Mutating a minibinder against a mobile-element-associated regulatory protein

The target is a mobile-element-associated regulatory protein.

Target sequence: MSLRKSTINYLESELRNYPYMDKDINRVREEVLHPYTEIDENIGGGRSGANVSVTEIKATRVVNDRRLAQLTRLKVAIEIVYNETSDEGRKLMDLYYFAKPRTLNLTGVADEIYISKSTAYDLRKGILKMLADELGLIH

Starting minibinder sequence: MSREEFARRAREQARRDLRDLADRIVDAFLETLEAVERGEGDPDELLAEFARNATLDIQDVIDENPHEATEEYKELLRRELGGGR

Predicted complex (target, then binder):
């Protein structure tokens, strides 16, 4: 079953972002731990009033907790796919999605790792399908 | 499926892929301009990165369309060879 084009585009965008995901997760984690760092000196033990209310602080933390969970789920899903694909699939993911800067299109990756173009297309499709399945996306 | 229907479906798929590619390139260009406006790097380097990535995406689509058409044609042949089972 083929994935829809919009799903493919989303998944590939996330795969290309994978090398930055630890940094993104750490940044969001800091926002959860230290909300309002520069503005919030008075909030740590304060009550609601002329400053930011406790309800607004809790709402911000809930939003940041959801972002953290989403990023973590995505990172884990990509890592599961990476570990479960073939050796050639892992090399493809490294060279096609994770390498920065990009230097190779898919047929260039096929040449680099000594597989046929057809095999490279099949590997890419399989990787995207496995990732969609890990994320519970409708195909 | 007849050869004519196959050709028609292959043409339609190629058209959809090219439209999707164009949309993705425009979106990437706009994102690059936003990054320049936000001062996220040297404008010349950001635009060069956009152009490099767009070129690679174009090559992928141009390379992939004939492959997909070929795989569908092979499947058509398998069905015709197995259709008398």
């Amino acid at each position: 079953m083929s994935l829809r084009k919009s799903t493919i585009n989303y998944l590939e965008s996330e795969l290309r972002n994978y090398p930055y995901m630890d940094k993104d997760i750490n940044r969001v984690r800091e926002e959860v731990l230290h909300p309002y760092t520069e503005i919030d000196e008075n909030i740590g033990g304060g009550r609601s009033g002329a400053n930011v209310s406790v309800t607004e602080i809790k709402a911000t933390r809930v939003v940041n907790d959801r972002r953290l969970a989403q990023l973590t789920r995505l990172k884990v899903a990509i890592e599961i796919v990476y570990n479960e694909t073939s050796d050639e699939g892992r090399k493809l993911m490294d060279l096609y999605y994770f390498a920065k800067p990009r230097t190779l299109n898919l047929t260039g990756v096929a040449d680099e790792i000594y597989i046929s173009k057809s095999t490279a297309y099949d590997l890419r499709k399989g990787i995207l399908k496995m990732l969609a399945d890990e994320l519970g996306l409708i195909h | 499926m007849s050869r004519e229907e196959f050709a028609r479906r292959a043409r339609e798929q190629a058209r959809r892929d090219l439209r999707d590619l164009a949309d993705r390139i425009v979106d990437a260009f706009l994102e690059t301009l936003e990054a320049v406006e936000r001062g996220e790097g040297d404008p010349d380097e950001l635009l060069a990165e956009f152009a490099r990535n767009a070129t690679l995406d174009i090559q992928d689509v141009i390379d992939e369309n004939p492959h997909e058409a070929t795989e569908e044609y092979k499947e058509l042949l398998r069905r015709e060879l197995g259709g008398g089972r």

The structures and binding effects described here may be plausible, but all are computed predictions, not measurements.

Trial 1. The mutations D60Q and H67W alter the second helix of the starting binder, which is the first working design. Binder Asp60 forms a salt bridge with target Arg102, hydrogen-bonds to Tyr96 and the backbone of Leu106, and rests against Tyr96 and Asn105. Binder His67 lies against target Ser118 and Tyr121. The variant is predicted to bind far worse and is set aside. The model cannot place it reliably on the target, so its contacts are unknown. Losing the charge at position 60 may disrupt the polar network, or tryptophan may be too bulky at 67, but the effects cannot be separated.

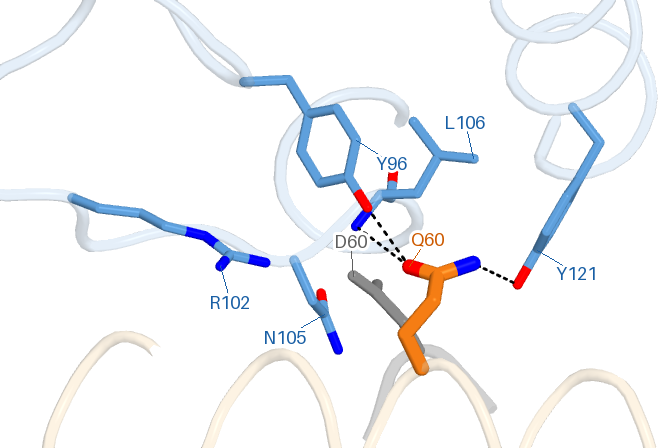
The D60Q site, with the old side chain in gray, the new one in orange, and target Tyr96, Arg102, Asn105, Leu106 and Tyr121 in blue. In every panel, a dashed line is a polar contact in that particular model; the description keeps to bonds found in a majority of the models.

Trial 2. R24E, in the first helix, is paired with D60E. Binder Arg24 touches and hydrogen-bonds to target Asn9, while Asp60 engages target Tyr96, Arg102, Asn105 and Leu106. The predicted effect is strongly negative, and neither mutation is kept. No dependable structure of the complex emerges. Glutamate preserves the charge of aspartate but is one methylene longer, as is glutamine, so position 60 may need a short side chain. The charge reversal at position 24 could also account for the loss.

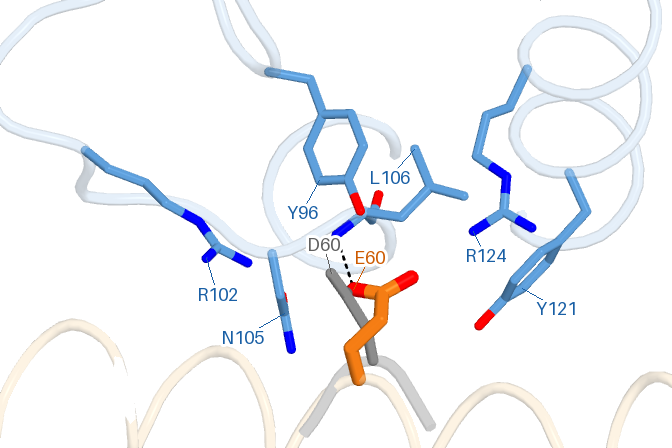
D60E among target Tyr96, Arg102, Asn105, Leu106, Tyr121 and Arg124.

Trial 3. D57Y and D63Y put tyrosines on the second helix. Binder Asp57 forms a salt bridge with target Arg102. Binder Asp63 touches and hydrogen-bonds to target Thr107, and its backbone hydrogen-bonds to Tyr121. By the model, this variant is much less likely to bind, and the working design stands. Its placement is too uncertain to reveal new contacts. Tyrosine cannot replace the salt bridge, and a large ring may crowd either site, so either mutation could be responsible.

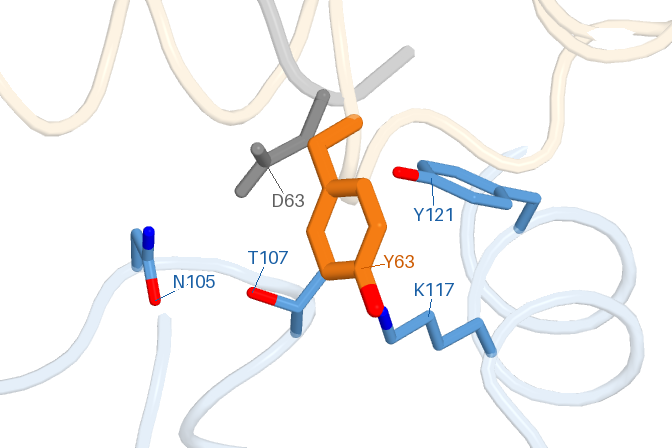
D63Y, with the variant superimposed on the earlier design's pose, near target Asn105, Thr107, Lys117 and Tyr121.

Trial 4. R52Q and D63N replace charged residues of the second helix with neutral amides. Binder Arg52 only grazes target Pro101 and Arg102, while Asp63 contacts target Thr107 and Tyr121. The pair is predicted to boost binding, and both mutations enter the working design. Gln52 brushes target Arg102 and Thr103. Asn63 keeps the backbone hydrogen bond to Tyr121 but lacks the Thr107 contacts in this structure, and binder Asp60 loses its salt bridge to Arg102. These contacts do not explain the gain. Removing a positive charge near Arg102 might relieve repulsion, but neither mutation is tested alone.

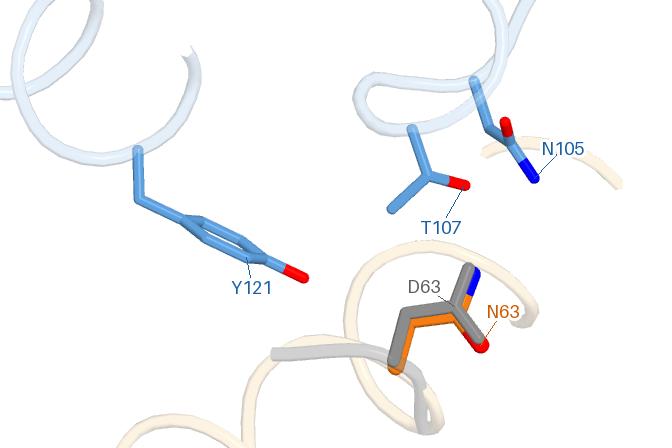
D63N beside target Asn105, Thr107 and Tyr121.

Trial 5. Q59M changes a glutamine in the binder's second helix that lies against target Asn105 and hydrogen-bonds to it. The variant is predicted to bind worse, so Gln59 stays. Methionine still touches Asn105, but the hydrogen bond is gone, and binder Asp20 no longer rests against target Lys5. The likely lesson is that filling the space is not enough here: the amide of Asn105 seems better served by a polar partner than by a thioether.

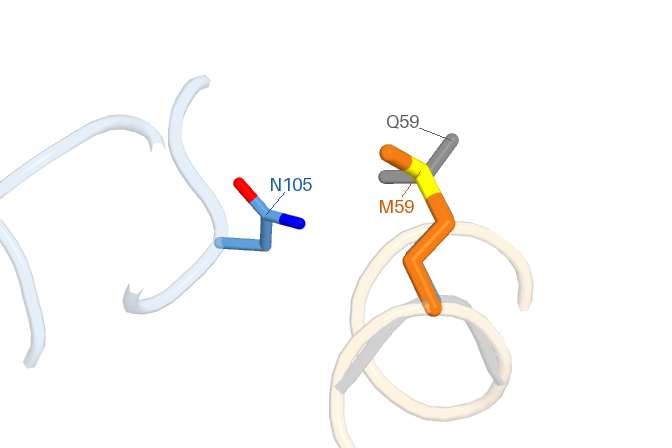
Q59M next to target Asn105.

Trial 6. P66A replaces a proline in the binder's second helix that has no persistent contact with the target. The predicted effect is positive, and Ala66 joins Gln52 and Asn63 in the working design. Alanine makes no lasting contact either, but nearby binder Glu64 regains a backbone hydrogen bond to target Tyr121 that was present in the starting design. Proline lacks the amide hydrogen needed for regular helical bonding, whereas alanine favors helices. The benefit is therefore probably indirect, arising from a backbone better arranged to meet Tyr121.

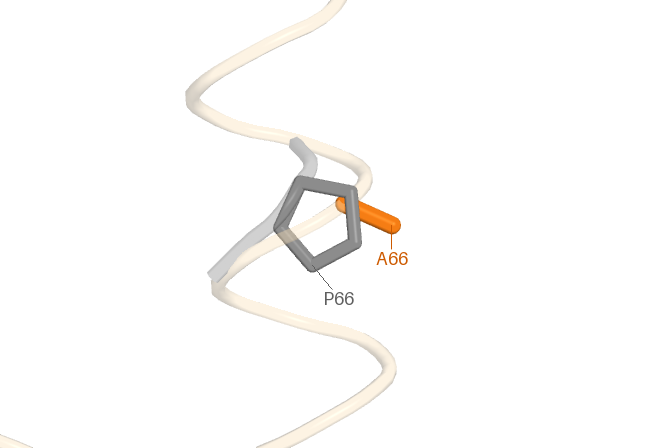
The P66A site, with no target residue close enough to be drawn.

Trial 7. R19A and E37A remove opposite charges from the binder's first helix, at positions that do not consistently touch the target. Predicted binding is essentially unchanged, and the mutations are not carried forward. Neither alanine engages the target, which suggests that the original side chains contribute little to recognition.

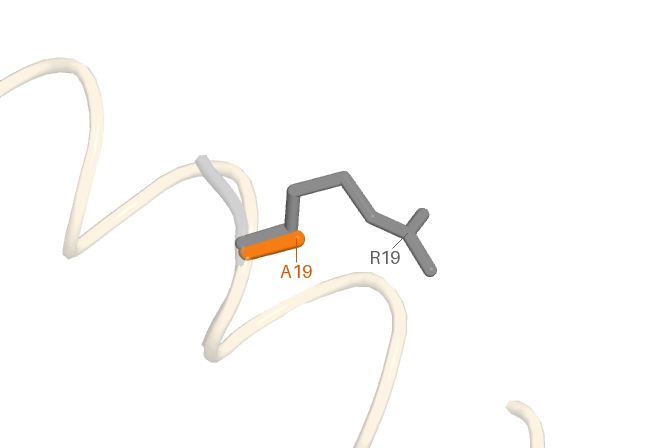
R19A on the binder, with no target residue near enough to show.

Trial 8. L56D and E71D both lie in the second helix. Binder Leu56 nestles against the target loop of Arg102, Thr103, Leu104 and Asn105, whereas Glu71 has no regular partner on the target. Together the mutations are predicted to diminish binding greatly, and they are discarded. The model finds no trustworthy bound arrangement. L56D is the more likely cause, since aspartate offers little nonpolar surface and is costly to strip of water against the loop. A contribution from E71D cannot be excluded.

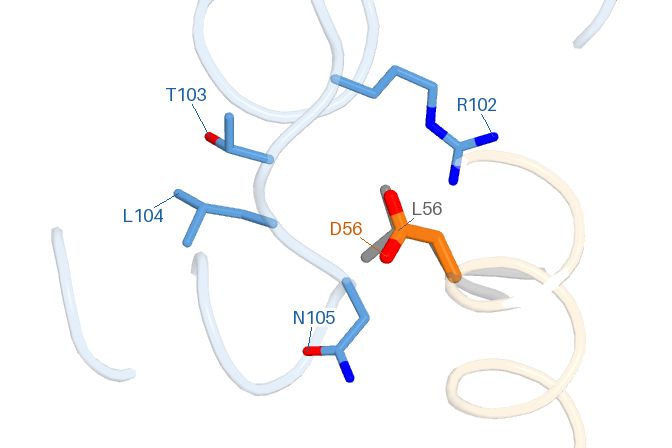
L56D, with the variant overlaid on the earlier design's pose, beside target Arg102, Thr103, Leu104 and Asn105.

Trial 9. E12D shortens an acidic side chain in the binder's first helix that makes no sustained target contact. The variant is predicted to bind about as well as the working design, which keeps Glu12. Asp12 also stays out of the interface. A hydrogen bond from binder Asn63 to target Thr107, present in the working design, disappears, so that bond may be worth little by itself.

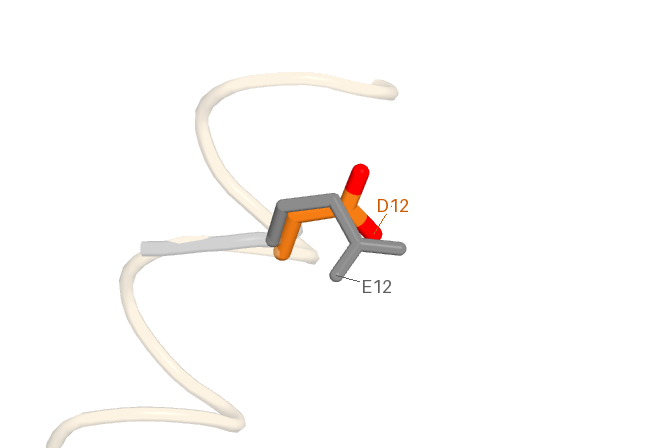
The E12D site, with no target residue within drawing range.

Trial 10. D23E lengthens an acidic residue of the first helix, which adjoins binder Arg24 but does not itself engage the target. The predicted effect is neutral, and Asp23 is retained. Glutamate finds no stable partner despite its longer reach, and with the charge conserved the target presumably meets much the same surface.

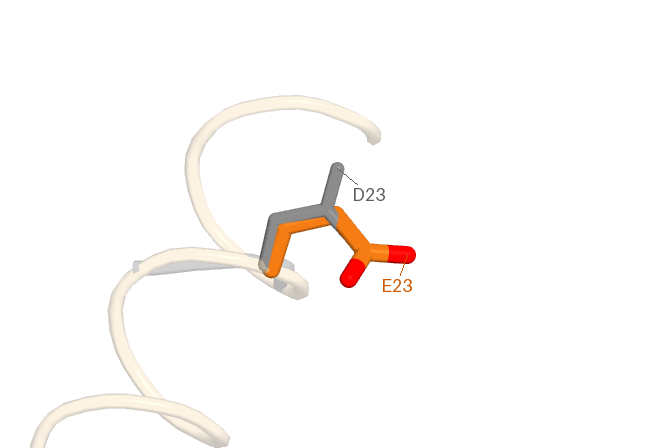
D23E in close-up, with no target residue close enough to appear.

Trial 11. E40D alters a loop residue of the binder that lies outside the interface. By the model, the variant is about as likely to bind as before, and it is not adopted. Asp40 gains no lasting target contact, and the loop appears to accept either acid.

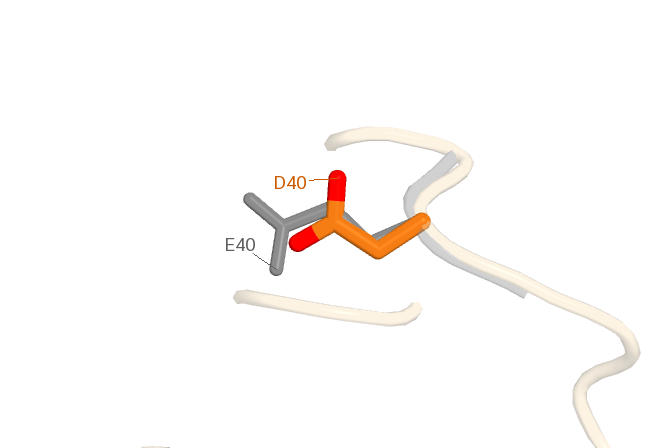
The E40D site, too far from the target for any of its residues to be drawn.

Trial 12. R19A returns, now with I58T in the second helix. Neither binder Arg19 nor Ile58 is in steady contact with the target. Predicted binding hardly moves, leaving the working design as it is. The new residues likewise make no regular contact. Although position 58 falls between the interface residues Asp57 and Gln59, the turn of the helix probably points it elsewhere, which would explain why a smaller, more polar side chain is tolerated.

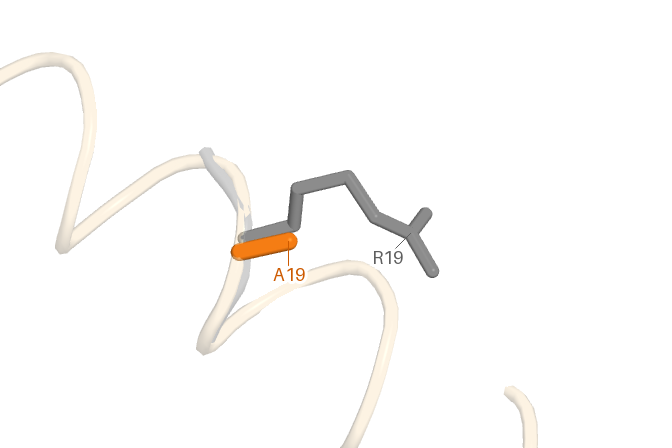
R19A in this variant, with no target residue near enough to include.

Trial 13. V26A in the first helix and L76M in the second change hydrophobic binder residues that have no consistent target contacts. The pair is predicted neither to boost nor to diminish binding appreciably, and is not kept. Ala26 and Met76 remain outside the interface. The hydrogen bond between binder Asn63 and target Thr107 is again lost without evident cost, supporting the inference that it is dispensable.

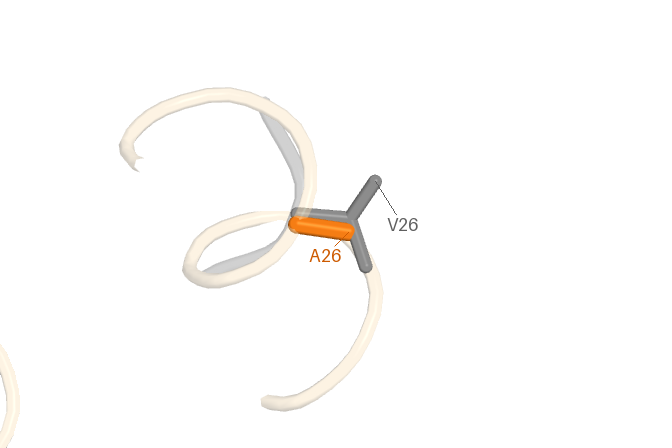
V26A on the binder, with no target residue in range.

Trial 14. R24Y and Q52Y introduce a tyrosine into each helix. In the working design, binder Arg24 leans on target Asn9, and Gln52 makes only glancing contact with target Arg102 and Thr103. The variant is predicted to bind much worse and is rejected. Tyr24 still touches Asn9, Tyr52 lies against Thr103 and hydrogen-bonds to its backbone, and binder Asp60 recovers its salt bridge with Arg102. However, binder Asp20 loses its hydrogen bond to Asn9, and Leu56 loses contact with Thr103 and Asn105. One or both rings may shift the binder, creating new contacts at the expense of more valuable ones.

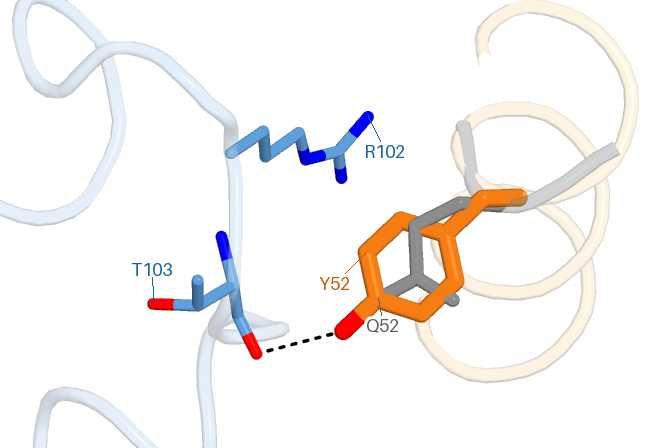
Q52Y alongside target Arg102 and Thr103.

Trial 15. E37A is made alone, removing a carboxylate of the first helix that has no persistent partner on the target. The predicted effect is negligible, and Glu37 remains. Ala37 does not engage the target either. In agreement with trial 7, this charge seems to matter little.

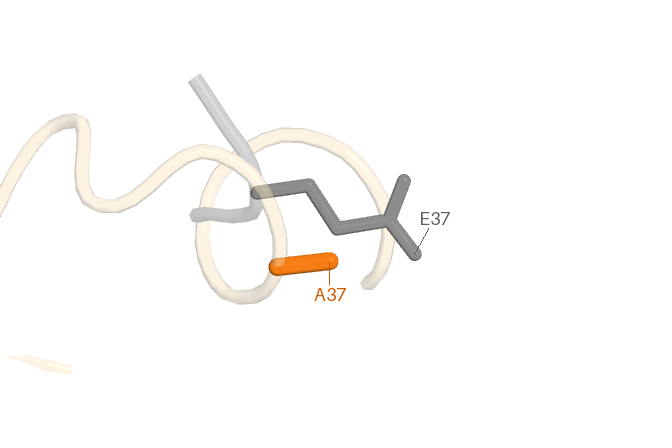
The E37A site, with no target residue close enough to show.

Trial 16. E68I and L76M change residues of the binder's second helix, neither of which regularly touches the target. The variant is predicted to bind about equally well, so the working design is unchanged. Neither new side chain forms a lasting contact. Although Ile68 directly follows the interface residue His67, its nonpolar surface apparently finds nothing on the target to cover.

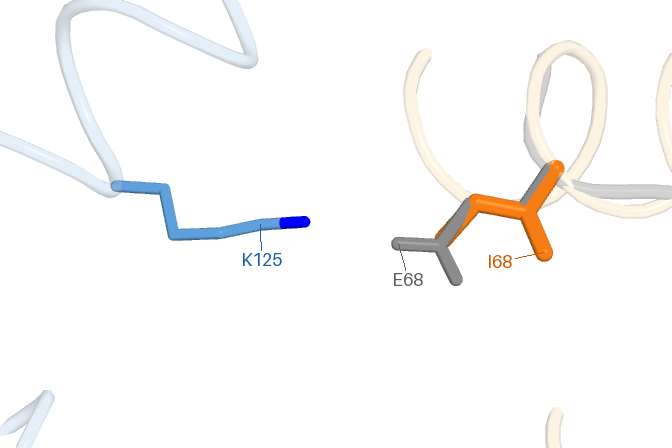
E68I with target Lys125.

The best design overall is the one reached in trial 6, carrying R52Q, D63N and P66A. It is predicted to bind far better than the starting design, and its interface is modelled with confidence.

Final sequence: MSREEFARRAREQARRDLRDLADRIVDAFLETLEAVERGEGDPDELLAEFAQNATLDIQDVINENAHEATEEYKELLRRELGGGR

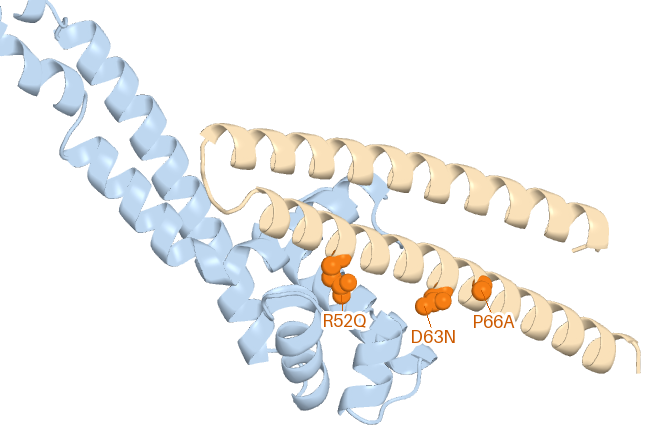
The whole final complex, with the target in pale blue, the binder in pale orange, and side chains that differ from the start as orange spheres.

For this target, the predictions favor a largely polar binder helix with a hydrophobic residue, Leu56, set against the target loop from Arg102 to Asn105. Binder Asp57 supplies a negative charge for target Arg102, Gln59 an amide for Asn105, and Asp60 a short hydrogen-bond acceptor for Tyr96 and the Leu106 backbone. Farther along, binder Asn63, Glu64 and His67 gather around target Tyr121, and also reach Thr107, Arg124 and Ser118, respectively. On the first helix, binder Asp20 meets target Lys5 and Asn9, and Arg24 rests on Asn9. Among these positions, only 59 is tested by a lone mutation, so the other preferences are inferred from paired mutations or modelled contacts.

The predictions also favor alanine over proline at binder position 66, and neutral amides at 52 and 63 taken together. They disfavor methionine at 59, and the paired mutations that put a charge at 56, lengthen the side chain at 60, or bring large aromatic rings to 24, 52, 57, 63 or 67. Apart from the proline replacement, mutations confined to positions outside the interface leave predicted binding about the same.